Tuning an antibody against a Mycoplasma surface protein

The target is a BspA family leucine-rich repeat surface protein from Mycoplasma capricolum: MSNWNTSKVTNMSSMFYDAKLFNKNISKWDISHVTNISKMFWGASSFDQDLSKWNTTSVINFASFSDNQNKNFN

The starting antibody Fv, numbered sequentially along each chain: VH: EVQLQQSGAELVRAGSSVKMSCKASGYTSTFAFINWVKQRPGQGLEWIGYIHPGNGRAKYNEKFKGKTTLTVDKSSSTAYMQLRSLTSEDSAVYFCARLDLGYLLIYFEYWGQGTTLTVSS VL: DIQMTQTTSSLSASLGDRVTISCRASQDIGRGLNWYQQKPDGTVKLLIYYASNLHSGVPSRFSGSGSGTDYSLTISNLEQEDIATYFCQQMYNNLFTFGGGTKLEIK

Co-folded model of the target and the binder:
């Protein structure tokens, strides 16, 4: 999954919605053409990868991107 | 460590425009949004809008669309808010605040110190 | 639009008291709710995220609860430094609506 070619993907809405066990490292994904990440991690309670390097230049919609329950709450 | 430094207090005439700044330092995230928040004297916090510093795309609270313009200068990591057709209703403290989605935490963790705007007749 | 209502605009309490501040959303926001503290000098800091999670460095006398449309912030054992205005904020959508705030004073 982390090595998937995402360079032509434009819509990732709900991709990991309610994916309670998902925690693969997707930080290297190319999201430069993604416009919609709405609900992508809503309910993804185990996901804690660092996405701060994602190129979000094309993102238009991030409504409900996360519900903030996806952390090992320190 | 993220720091947001806002421009100094402004005293301006009704009917004019003002542009204030929010300079970010100490961060490397490309998944961050600069938010703007209004607080009139003795009142609550009101979200104005956000801007993506990498592409300059902004989203506005509908109440502020005709009043505000958000811009960025990517080379200086500075966001700007312009207010036009100023009235006494625009007298407020304006905060910038950073939302960083890189760790999927949706809250305003870092706040600027605020810019006080006073609109005189 | 999602409306956030804090019906109590100001509240007085004594040191050591337990106080509860309420926030109501106009629709179910799925615990997508944050609480902020604004000190008298104007500085704003995050207290609670996801309705009940304490942000790093926040004293354990603060707690949050609620789901659906009804949420609360509770301060146990009130201290002088807790003089502030408290705001809820929905983060369910891209519009980040704040409640009107509740000013807490020590009598």
């Amino acid at each position: 999954m982390s090595n998937w070619n995402t360079s032509k993907v434009t819509n990732m809405s709900s991709m990991f919605y309610d994916a309670k066990l998902f925690n693969k490292n997707i930080s290297k994904w190319d999201i430069s053409h993604v416009t919609n990440i709405s609900k992508m991690f809503w309910g993804a309670s185990s996901f804690d990868q660092d996405l701060s390097k994602w190129n979000t230049t094309s993102v238009i919609n991030f409504a409900s991107f996360s519900d903030n329950q996806n952390k090992n709450f320190n | 460590e993220v720091q947001l430094q806002q421009s100094g207090a402004e005293l301006v005439r009704a009917g004019s425009s003002v542009k204030m700044s929010c300079k970010a330092s100490g961060y490397t995230s490309t998944f961050a949004f600069i938010n703007w928040v209004k607080q009139r004297p003795g009142q609550g916090l009101e979200w104005i809008g956000y801007i993506h510093p990498g592409n300059g795309r902004a989203k506005y609270n509908e109440k502020f669309k005709g009043k505000t313009t958000l811009t960025v200068d990517k080379s200086s990591s500075t966001a700007y808010m312009q207010l036009r057709s100023l009235t006494s209703e625009d007298s407020a403290v304006y905060f910038c605040a950073r939302l960083d989605l890189g760790y999927l935490l949706i809250y305003f963790e870092y706040w600027g110190q605020g810019t006080t705007l006073t609109v005189s007749s | 639009d999602i409306q956030m209502t804090q019906t109590t605009s100001s509240l007085s309490a004594s040191l050591g008291d337990r106080v509860t501040i309420s926030c109501r959303a106009s629709q179910d926001i799925g615990r997508g709710l944050n609480w902020y503290q604004q000190k008298p000098d104007g500085t704003v800091k995050l207290l609670i995220y996801y309705a009940s999670n304490l942000h790093s460095g926040v004293p354990s006398r603060f707690s949050g609860s609620g789901s659906g449309t009804d949420y609360s912030l509770t301060i146990s054992n009130l201290e002088q430094e807790d003089i502030a205005t408290y705001f809820c904020q929905q983060m369910y959508n891209n519009l980040f609506t704040f409640g009107g705030g509740t000013k807490l004073e020590i009598k």

All structures and binding changes described here are computational predictions, not experimental observations.

Problem: The first candidate combines light-chain N53Y and N94V. N53 grazes target N68, while N94 rests against target F62 and A63 and hydrogen-bonds to the A63 backbone. Does the pair tighten or loosen the modelled complex?

Solution: It loosens it, so the starting design remains the reference. No reliable pose emerges, and this candidate alone cannot show which substitution is responsible.

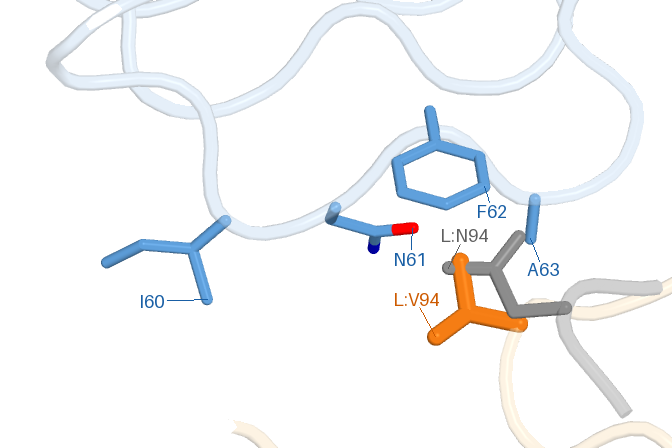
Light-chain N94V near target I60 to A63, with the old side chain gray, the new one orange and target residues blue. These views use one predicted model apiece and draw its polar contacts as dashes; the text follows the consensus of the predictions, so the two can differ.

Problem: Heavy-chain Y103 touches and hydrogen-bonds to target D50. Does Y103R improve predicted binding?

Solution: No, it is about the same, and the reference stays. Arginine contacts target F73 and makes a backbone-to-backbone hydrogen bond with target N70, while heavy-chain H52, G102 and L104 lose contacts. Gains and losses may roughly cancel.

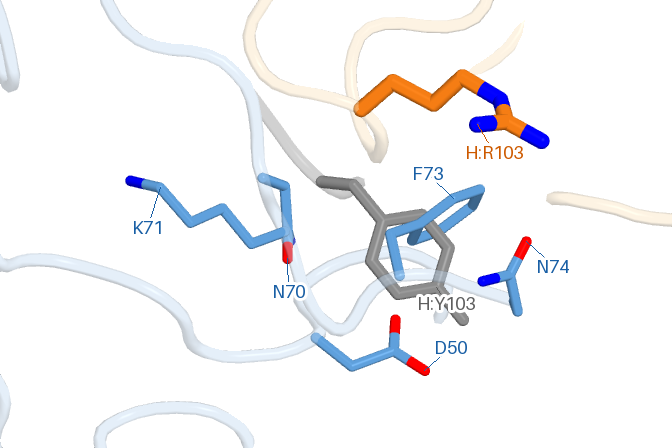
Heavy-chain Y103R with target D50, N70 and F73.

Problem: Light-chain N94I, on its own, replaces the asparagine that meets target F62 and bonds to the A63 backbone. Would it make the binder better?

Solution: Probably not; the prediction is worse, with no dependable pose, and it is dropped. Isoleucine, like valine, is branched and nonpolar, so the likely cost is the amide's hydrogen bonding or its fit.

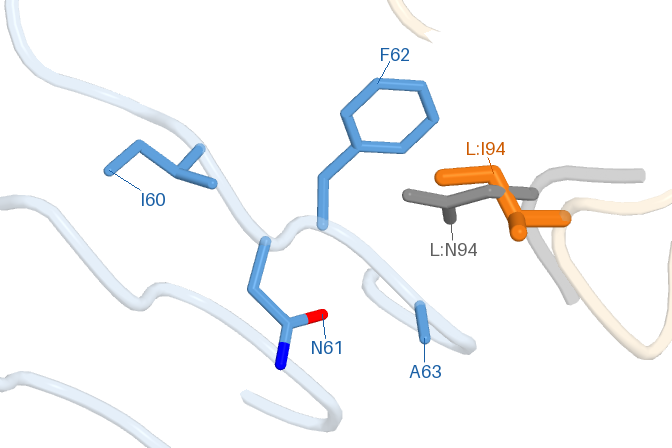
Light-chain N94I beside target I60 to A63.

Problem: Heavy-chain L104 nestles among target F41, F47, L51 and S66, its backbone bonding to S66. Is L104D likely to hurt the interaction?

Solution: Yes, it is predicted to hurt, and leucine stays. The model cannot place this candidate confidently, but burying a negative charge among greasy side chains is probably costly.

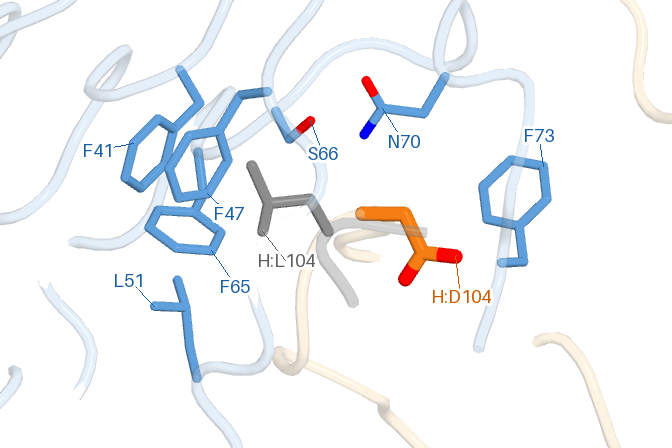
Heavy-chain L104D among target F41, F47, L51 and S66.

Problem: Heavy-chain H52 sits against target T56, hydrogen-bonding to its side chain and backbone, and heavy-chain Y103 bonds to target D50. With H52Y and Y103P swapped in, does the binder hold on any differently?

Solution: Yes, its predicted hold weakens, and neither is kept. There is no trustworthy structure to inspect. Tyrosine may fail to reproduce histidine's bonds, though the proline could also contribute.

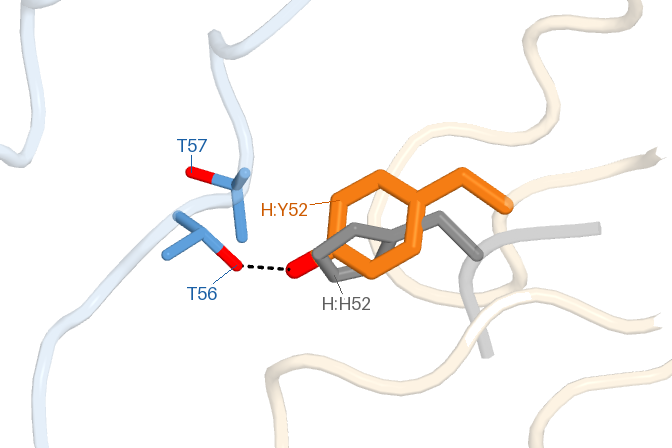
Heavy-chain H52Y beside target T56 and T57.

Problem: Heavy-chain S29 brushes target S52, and heavy-chain R57 leans on target I60. Do S29D and R57P together tighten or loosen the modelled complex?

Solution: Neither; it is essentially unchanged, and the reference stands. The aspartate forms a salt bridge with target K53, and the proline only skims target T57. Other contacts appear, but heavy-chain T30 loses hydrogen bonds, perhaps offsetting the gains.

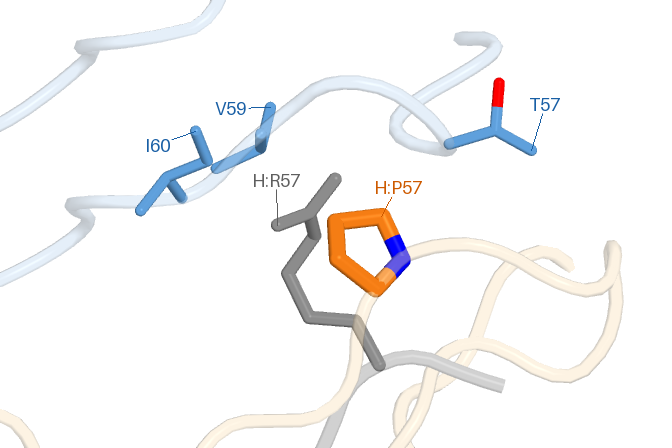
Heavy-chain R57P with target T57, V59 and I60.

Problem: Heavy-chain Y103 contacts target D50, while heavy-chain I106 lies against target F65 and S66, its backbone bonding to N68. Does Y103P with I106Q improve predicted binding?

Solution: No, it is neither clearly better nor worse, and the pair is set aside. Proline meets target N70 and F73 as arginine did, and glutamine hydrogen-bonds to the backbone of target F65 and S66. Tolerance of proline here casts suspicion on heavy-chain H52Y in the earlier pair, without proving it responsible.

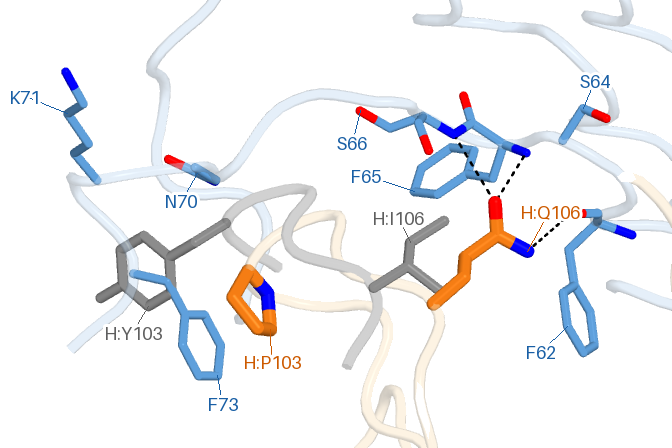
Heavy-chain I106Q and Y103P with target F65, S66, N70 and F73.

Problem: Light-chain Y50 lies along target D67, N68 and Q69 and hydrogen-bonds to Q69. Would Y50H make the binder better?

Solution: Probably, yes. Predicted binding improves, and this candidate becomes the reference. Histidine keeps the same neighbours but bonds to the backbone of target D67 instead. Its smaller polar ring may suit this polar loop better.

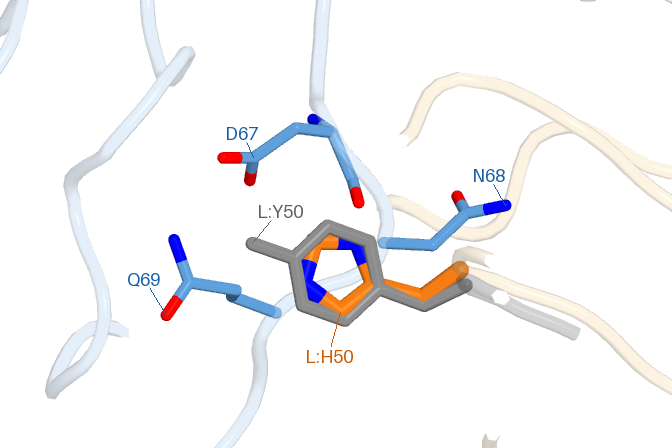
Light-chain Y50H beside target D67, N68 and Q69.

Problem: Heavy-chain L104F enlarges the leucine lodged among target F41, F47 and L51, while light-chain H50Y reverts the histidine bonded to the backbone of target D67. Is the combination likely to hurt the interaction?

Solution: Yes, the predicted damage is large, and the reference is retained. No credible pose results. The reversion presumably surrenders the previous gain, and phenylalanine may crowd the leucine's niche, though its effect is not isolated.

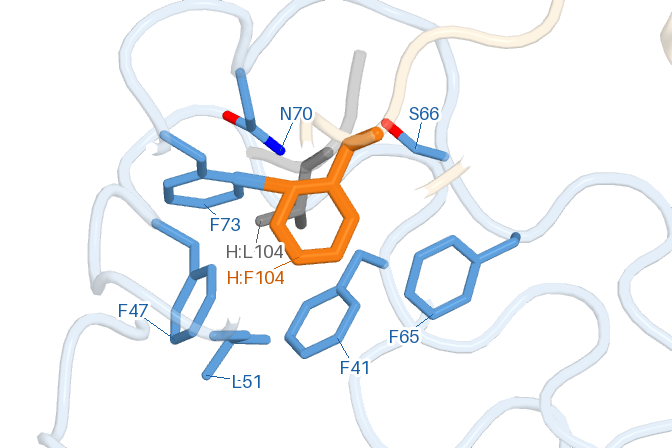
Heavy-chain L104F among target F41, F47, L51 and S66.

Problem: Heavy-chain N55 touches target T57 and bonds to its backbone, while light-chain G30 has no consistent target contact. If we swap in N55A and G30N, does the binder hold on any differently?

Solution: Yes, it is predicted to hold on far better, and both substitutions enter the reference. Alanine still touches target T57, without the hydrogen bond, and heavy-chain H52 now reaches T57 too. Light-chain N30 gains contact with target W42. Either a closer fit or the added surface could explain the gain.

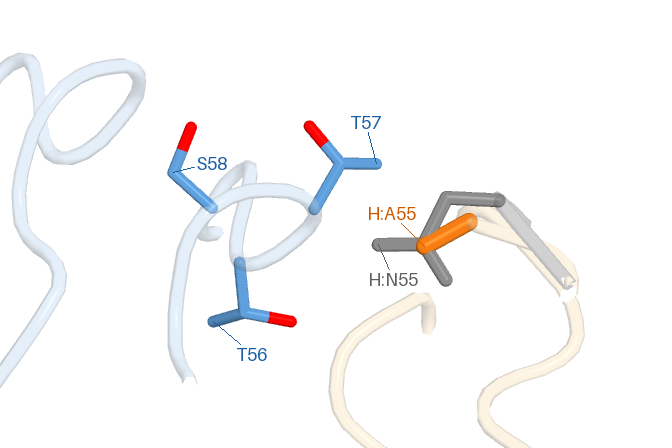
Heavy-chain N55A beside target T56, T57 and S58.

Problem: In this reference, heavy-chain Y107 rests on target Q69 and hydrogen-bonds to Q69 and N74. Does Y107L tighten or loosen the modelled complex?

Solution: It loosens it greatly, so tyrosine stays. Leucine finds target F73 but makes no hydrogen bonds to the target, and heavy-chain Y103 loses contact with target D50 and F73. Tyrosine probably both engages polar partners and helps position its loop.

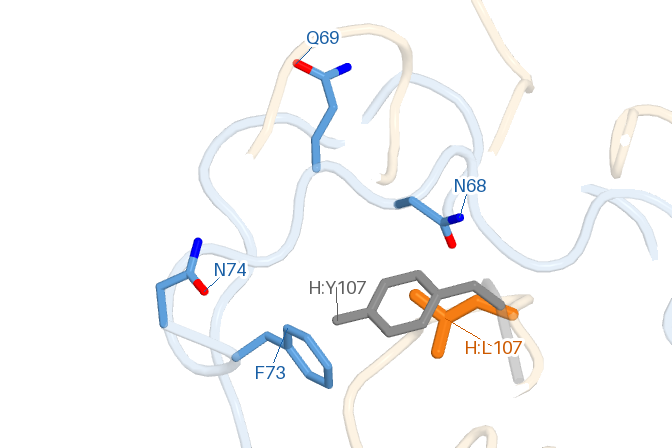
Heavy-chain Y107L with target N68, Q69, F73 and N74.

Problem: Heavy-chain L101 presses against target F62 and F65. Does L101S improve predicted binding?

Solution: No, it is a large regression and is discarded. Serine makes no lasting target contact and the pose shifts, with heavy-chain T30 and F31 losing contacts as others form. A small polar side chain probably cannot replace leucine as a brace against the aromatic rings.

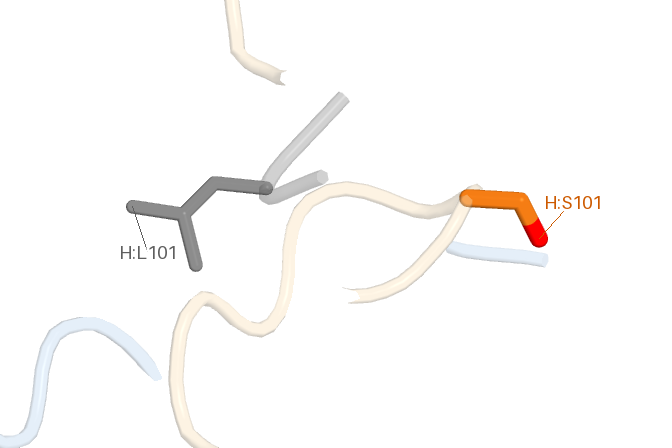
Heavy-chain L101S, with the old binder overlaid on the new pose and no target residue near enough to draw.

Problem: Heavy-chain R57 now bonds to the backbone of target T57 and V59. Light-chain N94 bonds to the backbone of target I60 and A63 and touches F62. Would R57G with N94V make the binder better?

Solution: Probably not; the prediction is far worse, with no convincing pose, and neither is kept. Both remove side chains that bond to the target's backbone. The result fits the earlier losses at light-chain N94, but glycine's share is unknown.

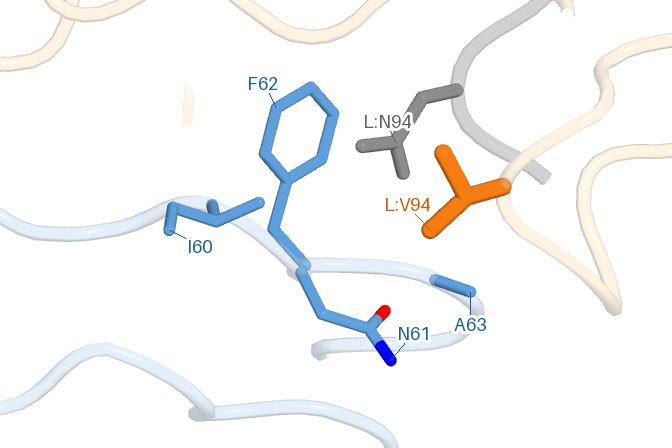
Light-chain N94V beside target I60 to A63.

Problem: Heavy-chain F31 fits against target I37, W54, T56 and F65, while heavy-chain H52 bonds to target T56 and touches T57. Are F31L and H52N together likely to hurt the interaction?

Solution: Yes, predicted binding falls sharply, and the reference stays. The pose is too uncertain to read. Smaller side chains may underfill these sites, but their effects cannot be separated.

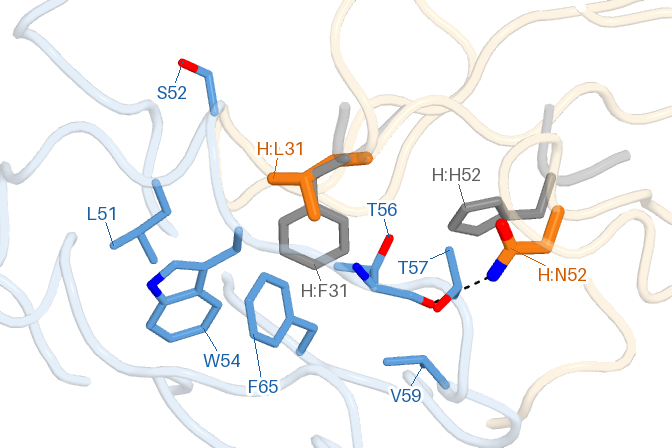
Heavy-chain F31L and H52N with target W54, T56, T57 and F65.

Problem: Light-chain G32 makes only glancing contact with target W42. With G32E swapped in, does the binder hold on any differently?

Solution: Yes, its predicted hold improves, making this the reference. Glutamate lies against target W42 and S64 and hydrogen-bonds to S64. Meanwhile, light-chain N30 leaves target W42, and light-chain Y92 loses its bonds to target S64. Glutamate's long side chain and polar tip may serve these partners better.

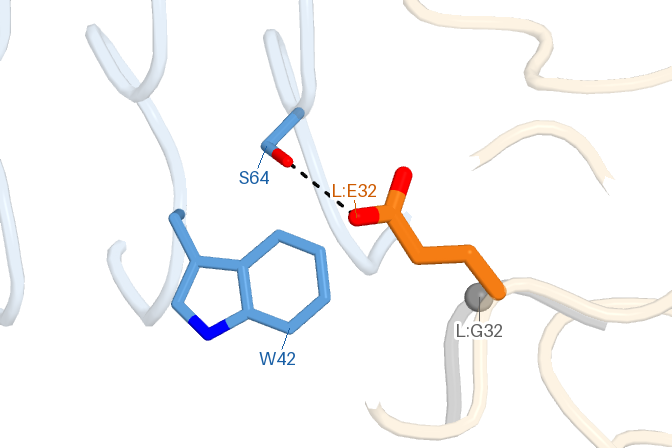
Light-chain G32E with target W42 and S64.

The best design carries heavy-chain N55A and light-chain G30N, G32E and Y50H. Its interface is confidently modelled, and it is predicted to bind far better than the starting design.

Its sequence: VH: EVQLQQSGAELVRAGSSVKMSCKASGYTSTFAFINWVKQRPGQGLEWIGYIHPGAGRAKYNEKFKGKTTLTVDKSSSTAYMQLRSLTSEDSAVYFCARLDLGYLLIYFEYWGQGTTLTVSS VL: DIQMTQTTSSLSASLGDRVTISCRASQDINRELNWYQQKPDGTVKLLIYHASNLHSGVPSRFSGSGSGTDYSLTISNLEQEDIATYFCQQMYNNLFTFGGGTKLEIK

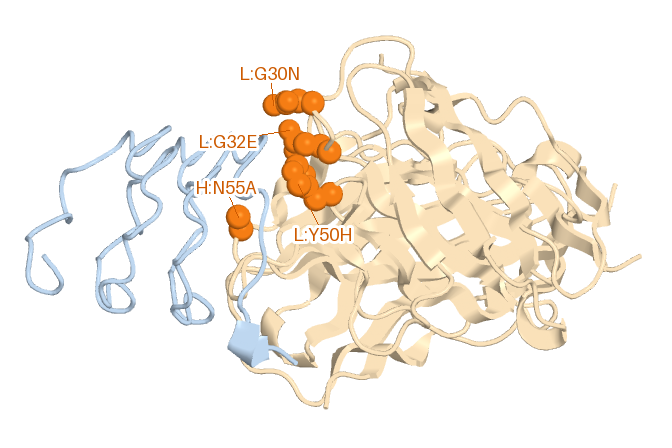
The final complex, with the target pale blue, the binder pale orange and side chains that differ from the start as orange spheres.

Against this target, the predictions favor well-fitted hydrophobic side chains on its aromatic-rich loops: heavy-chain L101 against target F62 and F65, heavy-chain L104 among target F41, F47 and L51, and probably heavy-chain F31 beside target W54. Around them, they favor hydrogen-bonding side chains: light-chain N94 at the backbone of target A63, heavy-chain Y107 at target Q69, and probably heavy-chain H52 at target T56.

The predicted gains come from a compact light-chain H50 near target D67, light-chain E32 reaching target W42 and S64, and heavy-chain A55 paired with light-chain N30. Heavy-chain Y103 tolerates some change. The predictions argue against making heavy-chain L101 small and polar, putting aspartate at heavy-chain L104, trading heavy-chain Y107 for leucine, or giving light-chain N94 a branched hydrophobic side chain.